Researcher: The target is a cupin domain-containing protein from Micrococcales.

Target sequence: MRVVTLPRRRIEAFASSGVVMDFLPTVTGGRTGVRLARIDAGGTLGRHRAPTRQMFAVVEGTGVVSTTGYPDVVVGVGQAVLWEPGEDHETRAGTAMLVAVVELDGDLELGPEHVLGEVPGPS

Starting minibinder: MKDAFIRNFIYQMQHQDPEDARFNAKYGIKQLKEMGVSEEDFEKAMEEIKKVNPDNYKILREAYEEYKRQ

A model of the two together, with the target as the first chain:
């Protein structure tokens, strides 16, 4: 399990105004599934095993992620949790959350801006 | 390990909306103290937050004073 930051940029190109964009890592190769999870404040996305590599990108809100073998970690807007296949995890929403859930069997392109917020597990 | 959790806490508190910051302050104070983060290191973290987000710093300071009274 890793927690990474999502670069956030104000977009002024194309005469844009009032736009702030979070840049998720690019997914390359393989098959990719994308879902949106809405979790009410105090709600729980129950413990389960990641069937594939999974990116859990927080769009709104703040919650606590519990992954077996790791300390619990707070995640919020501008962050994503990366799980490898087989990792058991659950999420408890502190405030109401909106999360982009990306399941993939390809690769994630992680740059220097993504690794700055990394929270490694034990060992 | 404590260092990574302190950096994550600072980053979050600097960028969160106030409601999210209230949740994180209560949870983060307890978690960091249970991990053995010293008073000195916690005060330094709060100063880093204050430099970027003084409103969330006020939220955090109030939560910390409340935590200490318990």
């Amino acid at each position: 399990m890793r927690v990474v930051t999502l670069p956030r940029r104000r977009i002024e190109a194309f005469a844009s105004s009032g736009v702030v964009m979070d840049f998720l890592p690019t997914v390359t190769g393989g098959r990719t599934g994308v879902r949106l999870a809405r979790i009410d404040a105090g709600g729980t996305l129950g413990r389960h095993r990641a069937p594939t590599r999974q990116m859990f990108a927080v769009v709104e809100g703040t919650g606590v992620v519990s992954t077996t073998g790791y300390p619990d970690v707070v995640v919020g807007v501008g962050q994503a949790v990366l799980w490898e296949p087989g990792e058991d995890h659950e999420t408890r929403a502190g405030t109401a959350m909106l999360v982009a859930v990306v399941e993939l069997d390809g690769d994630l392109e992680l740059g220097p801006e993504h690794v700055l917020g990394e929270v490694p597990g034990p060992s | 390990m404590k260092d990574a959790f302190i950096r994550n806490f600072i980053y979050q508190m600097q960028h969160q909306d106030p409601e999210d910051a209230r949740f994180n302050a209560k949870y983060g104070i307890k978690q960091l103290k249970e991990m053995g983060v010293s008073e000195e290191d916690f005060e330094k973290a709060m100063e880093e937050i204050k430099k970027v987000n003084p409103d969330n710093y006020k939220i955090l300071r109030e939560a910390y004073e409340e935590y200490k009274r318990q």

Modeller: Every structure and binding outcome discussed here is a computed prediction rather than a measurement.

Researcher: What do the binder edits M1S and Q12L do?

Modeller: They are predicted to strengthen binding, and this variant becomes the baseline. In the binder's first helix, L12 gives up glutamine's hydrogen bonds to target Q79 and the V74 backbone but still rests against V74. Binder S1 loses methionine's contacts with target P71 and P122. Leucine may suit the nonpolar valine, though the two edits are not separated.

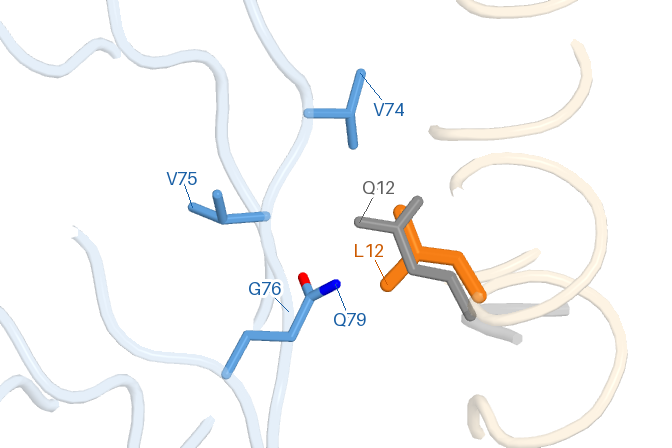
Q12L beside target V74 and Q79, with the old side chain gray, the new one orange and target residues blue. These views use one predicted model apiece and draw its polar contacts as dashes; the description keeps to bonds found in a majority of the models.

Researcher: How about L12D, with D20V and F23L in the second helix?

Modeller: That is predicted to weaken binding greatly, leaving no reliable bound arrangement. In the baseline, binder D20 hydrogen-bonds to target T95, and binder F23 covers target T62, V64 and G94. Valine cannot make that bond, leucine offers less surface than the ring, and D12 would bring charge beside target V74. Any of these could contribute.

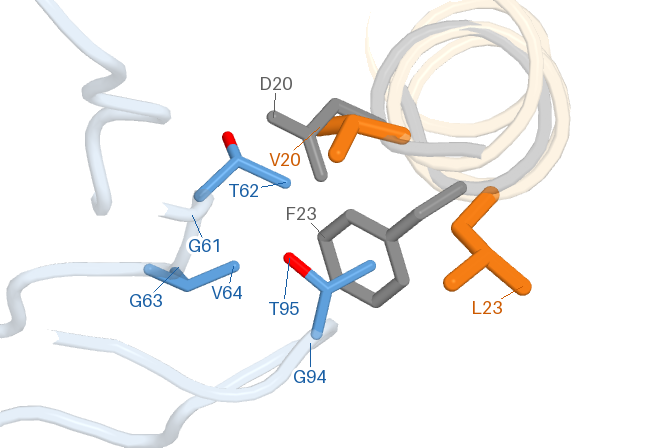
F23L and D20V overlaid on the baseline pose, near target T62, V64, G94 and T95.

Researcher: And F5A, Y11H and N24G?

Modeller: Binding is predicted to weaken sharply, and the binder's placement becomes uncertain. The edits replace two first-helix rings, F5 against target P71 and V73, and Y11 against target T5 and Q79. Glycine also removes binder N24's hydrogen bond to target T62 and may loosen the second helix.

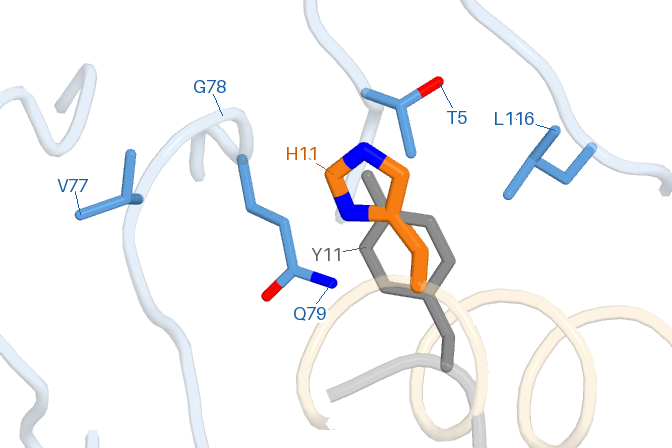
Y11H with target T5, G78 and Q79.

Researcher: What happens with A4L and F23A?

Modeller: The pair is predicted to weaken binding severely. Binder A4, in the first helix, touches target P120 in the baseline, but without a dependable pose leucine's contacts are unknown. Stripping the binder's F23 ring from target T62, V64 and G94 is a plausible cause.

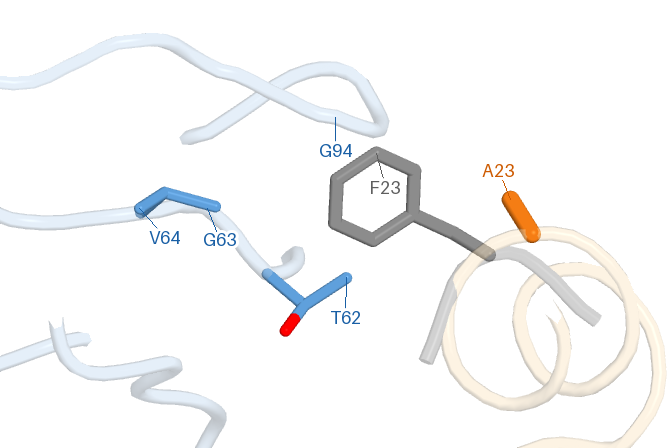
F23A overlaid on the baseline pose, with target T62, G63, V64 and G94.

Researcher: What about A4Q with L12Y?

Modeller: These too are predicted to weaken binding greatly, with no trustworthy pose. Glutamine would put a polar group near target P120, and tyrosine a bulky, hydroxyl-bearing ring where leucine meets target V74. Either might fit poorly.

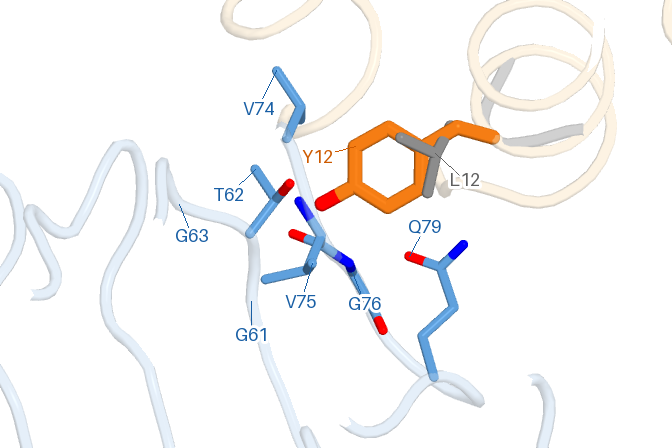
L12Y overlaid on the baseline pose, near target T62, V74 and Q79.

Researcher: Suppose A4Q comes with L12M and Y27W?

Modeller: Predicted binding again weakens by a large margin, and no clear docking emerges. In the baseline, binder L12 and second-helix Y27 both meet target V74, and the tyrosine also reaches target V64. Reshaping both could spoil that fit. A4Q is shared with the previous variant, but so is the loss of L12, so the cause stays open.

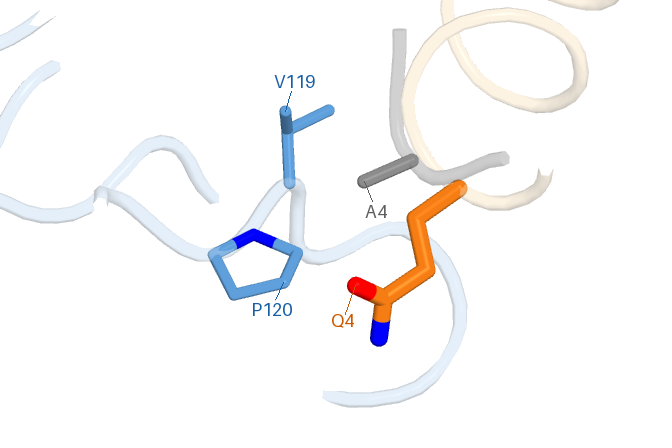
A4Q overlaid on the baseline pose, beside target V119 and P120.

Researcher: How do A4F, Y11F and Q16S fare?

Modeller: They are predicted to strengthen binding, and all three enter the baseline. Where alanine reaches only target P120, binder F4 also spans target V3, V73, L116 and V119. Binder F11 keeps target T5 and Q79 and adds G78, while binder R7 gains a hydrogen bond to the target's L116 backbone. In the binder's loop, S16 loses glutamine's bond to target T62. Covering a hydrophobic patch with F4 is the likeliest benefit, though it is not isolated.

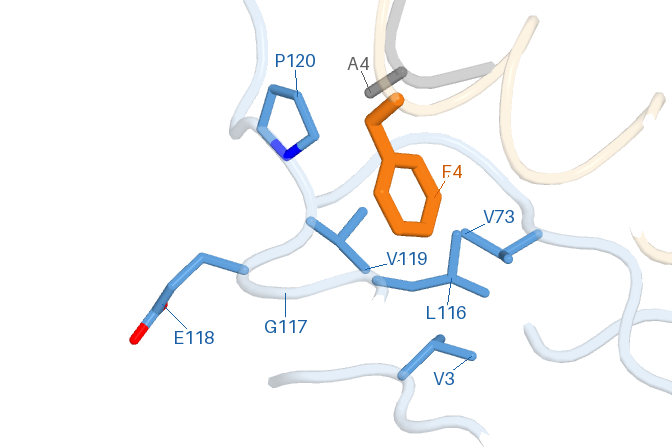
A4F among target V3, V73, L116, V119 and P120.

Researcher: What comes of E19R, N24A and V37A?

Modeller: This variant is predicted to weaken binding. On the binder's second helix, R19 only grazes target T95, which glutamate lies against, and A24 loses the hydrogen bond to target T62. Binder loop position 37 makes no lasting contact either way. Thinner contact around target T62 and T95 may explain it, although binder D20 gains some packing there.

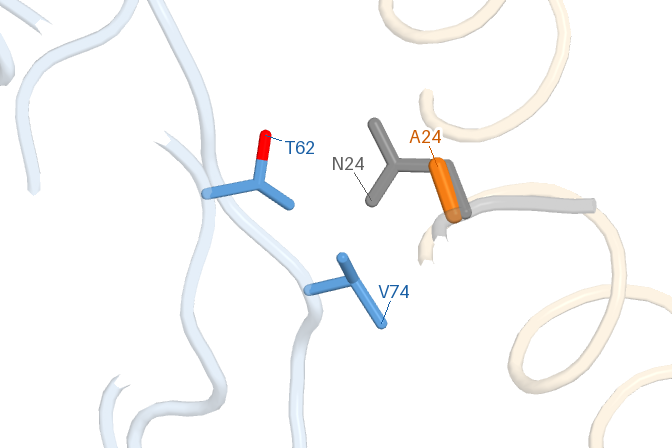
N24A beside target T62 and V74.

Researcher: And E19R alongside F9L and G28Q?

Modeller: Predicted binding is essentially unchanged, so the baseline stays. Binder position 9, in the first helix, remains off the interface, and R19 again skims target T95. On the second helix, Q28 reaches target V74 where glycine has no stable contact, and binder Y27 gains a hydrogen bond to target D72. Gains and losses may cancel, or all be small.

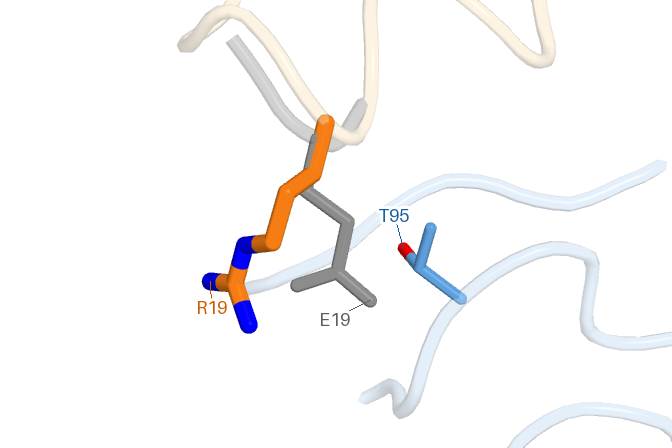
E19R beside target T95.

Researcher: What if N24A and G28Q come with D3E?

Modeller: That combination is predicted to strengthen binding and becomes the baseline. Binder Q28 again meets target V74, and binder Y27 bonds to target D72. Binder A24 gives up the bond to target T62, and the binder's F4 and R7 lose target L116. First-helix position 3 has no steady contact before or after. N24A and G28Q each appear earlier without a gain, so they may work together, or D3E may act indirectly. The contacts do not settle it.

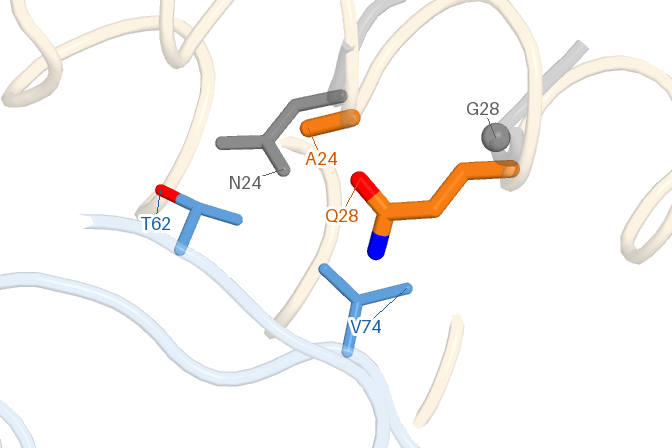
N24A and G28Q with target T62 and V74.

Researcher: What do L12F and Y27R do?

Modeller: They are predicted to weaken binding. Binder F12 touches more than leucine does, adding target T62, V75 and G76 to V74. Binder R27 still lies on target V64 and V74 but lacks tyrosine's hydrogen bond to D72. That loss, a charge beside valines, or a strained fit of F12 could outweigh the extra contact.

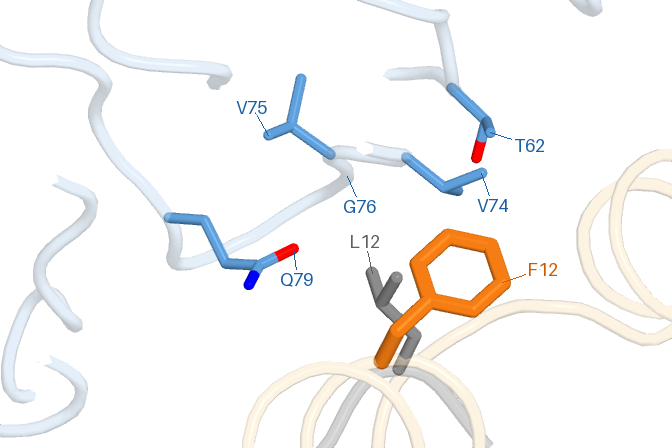
L12F with target T62, V74, V75 and G76.

Researcher: How about F4H, N8F and A24F?

Modeller: Binding is predicted to weaken drastically, with no credible placement. In the baseline, the binder's first-helix N8 hydrogen-bonds to target Q79 and the V74 backbone, which a phenylalanine side chain cannot do. Histidine would also bring polarity to the patch around target V3 and V73, and binder F24 might crowd target T62 and V74.

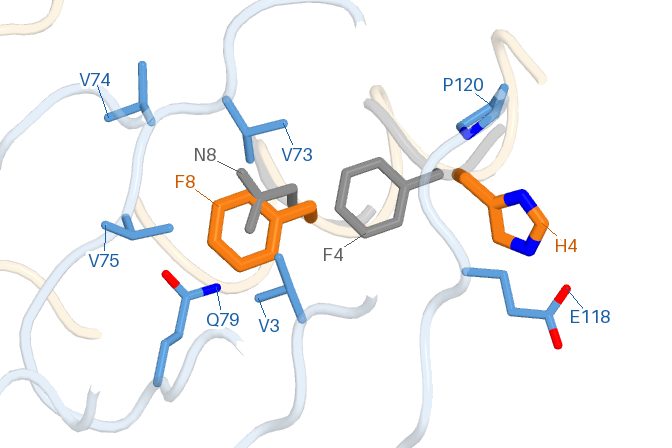
F4H and N8F overlaid on the baseline pose, near target V3, V73, V74 and Q79.

Researcher: And E19A with Y27V?

Modeller: Binding is predicted to stay about level, and neither edit is kept. Binder A19 barely reaches target T95, and binder V27 holds target V74 while losing V64 and the bond to D72. The binder's F4 and R7 regain target L116, which may compensate. The D72 bond thus looks dispensable, making its loss a less convincing explanation for the Y27R variant.

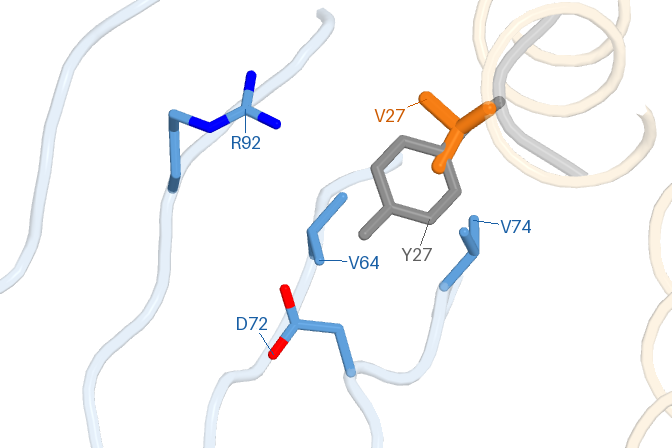
Y27V with target V64, D72, V74 and R92.

Researcher: What follows from F5M, N8W and F11T?

Modeller: Together they are predicted to weaken binding greatly. Binder W8 keeps a bond to the target's V74 backbone and touches target V3, V4, V73 and Q79, but loses the Q79 hydrogen bond. Binder M5 leaves target P71 and P120, binder T11 only brushes target T5 and Q79, and binder F4 loses target V73 and P120. Tryptophan's new contacts apparently cannot replace the aromatic packing lost around it.

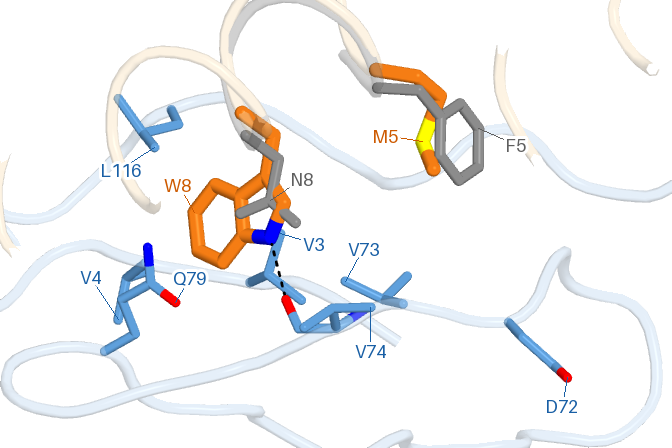
N8W and F5M near target V3, D72, V73, V74 and Q79.

Researcher: What about F23Q and Q28A?

Modeller: A large weakening of binding is predicted, and the binder shifts position. Its Q23 touches target T95 instead of T62, G63, V64 and G94, while its A28 hardly reaches target V74. Even binder F4 and F5 change partners. This suggests that F23, perhaps with Q28, helps seat the whole binder.

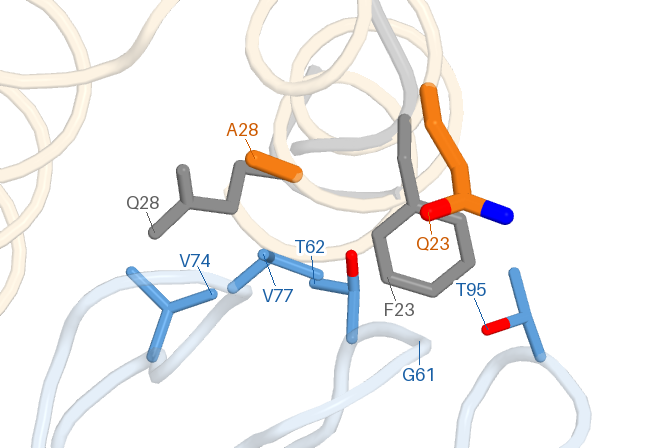
F23Q and Q28A near target T62, V74 and T95, with the old binder overlaid on the new pose.

Researcher: And F4M, L12S and E19D?

Modeller: These are predicted to weaken binding. Binder M4 keeps target V3, G117 and V119 but loses V73 and P120. The shorter S12 and D19 scarcely reach target V74 and T95, respectively. Since shortening binder position 19 is tolerated in the E19A variant, reduced hydrophobic packing at 4 and 12 is the likelier cause.

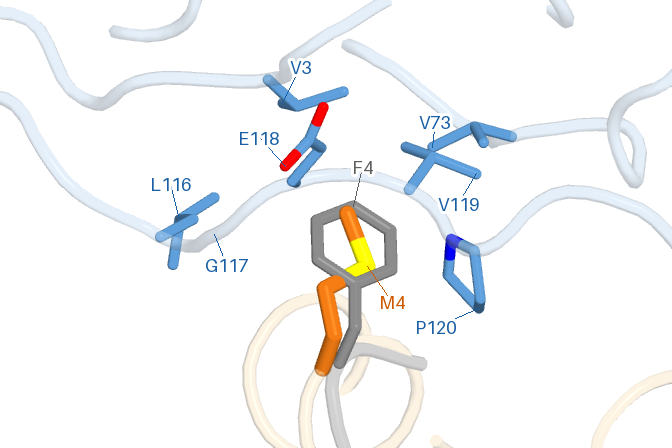
F4M among target V3, V73, G117, V119 and P120.

Researcher: Which design is best overall?

Modeller: The baseline carrying M1S, D3E, A4F, Y11F, Q12L, Q16S, N24A and G28Q. Together these are predicted to strengthen binding greatly over the start, with a confidently modelled interface.

Final sequence: SKEFFIRNFIFLMQHSDPEDARFAAKYQIKQLKEMGVSEEDFEKAMEEIKKVNPDNYKILREAYEEYKRQ

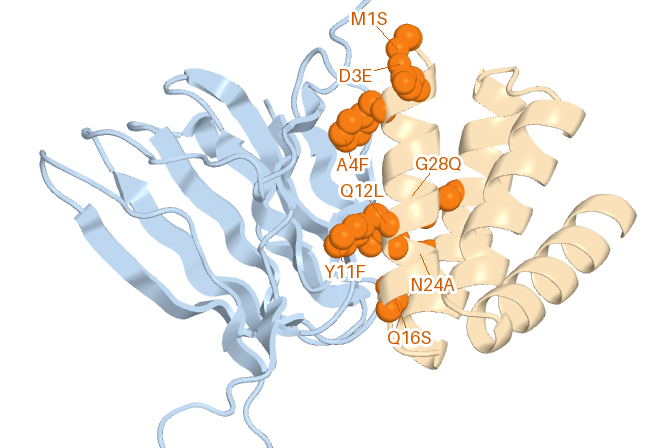
The final complex, with the target pale blue, the binder pale orange and side chains that differ from the start as orange spheres.

Researcher: What does this target want from a binder?

Modeller: The predictions favor two helices laying nonpolar side chains over its valine-rich strands and nearby loops, though grouped edits make each preference an inference. On the first helix, they favor phenylalanine at 4 for the patch around target V3, V73 and P120, at 5 for target P71 and P120, and at 11 for target T5 and Q79. Asparagine at 8 supplies hydrogen bonds to target Q79 and the V74 backbone, and leucine at 12 fits against that valine.

On the second helix, they favor F23 over target T62 to V64 and G94, and Q28 against target V74 alongside a small residue at 24. Binder D20 and Q31 provide hydrogen bonds to target T95 and the D72 backbone, respectively. Binder positions 19 and 27 look more forgiving, accepting alanine and valine together.

The predictions disfavor variants that replace F23, strip the first helix of its phenylalanines, put a bulky ring at 8, or exchange L12 for something polar or larger. Extra contacts alone do not ensure stronger predicted binding.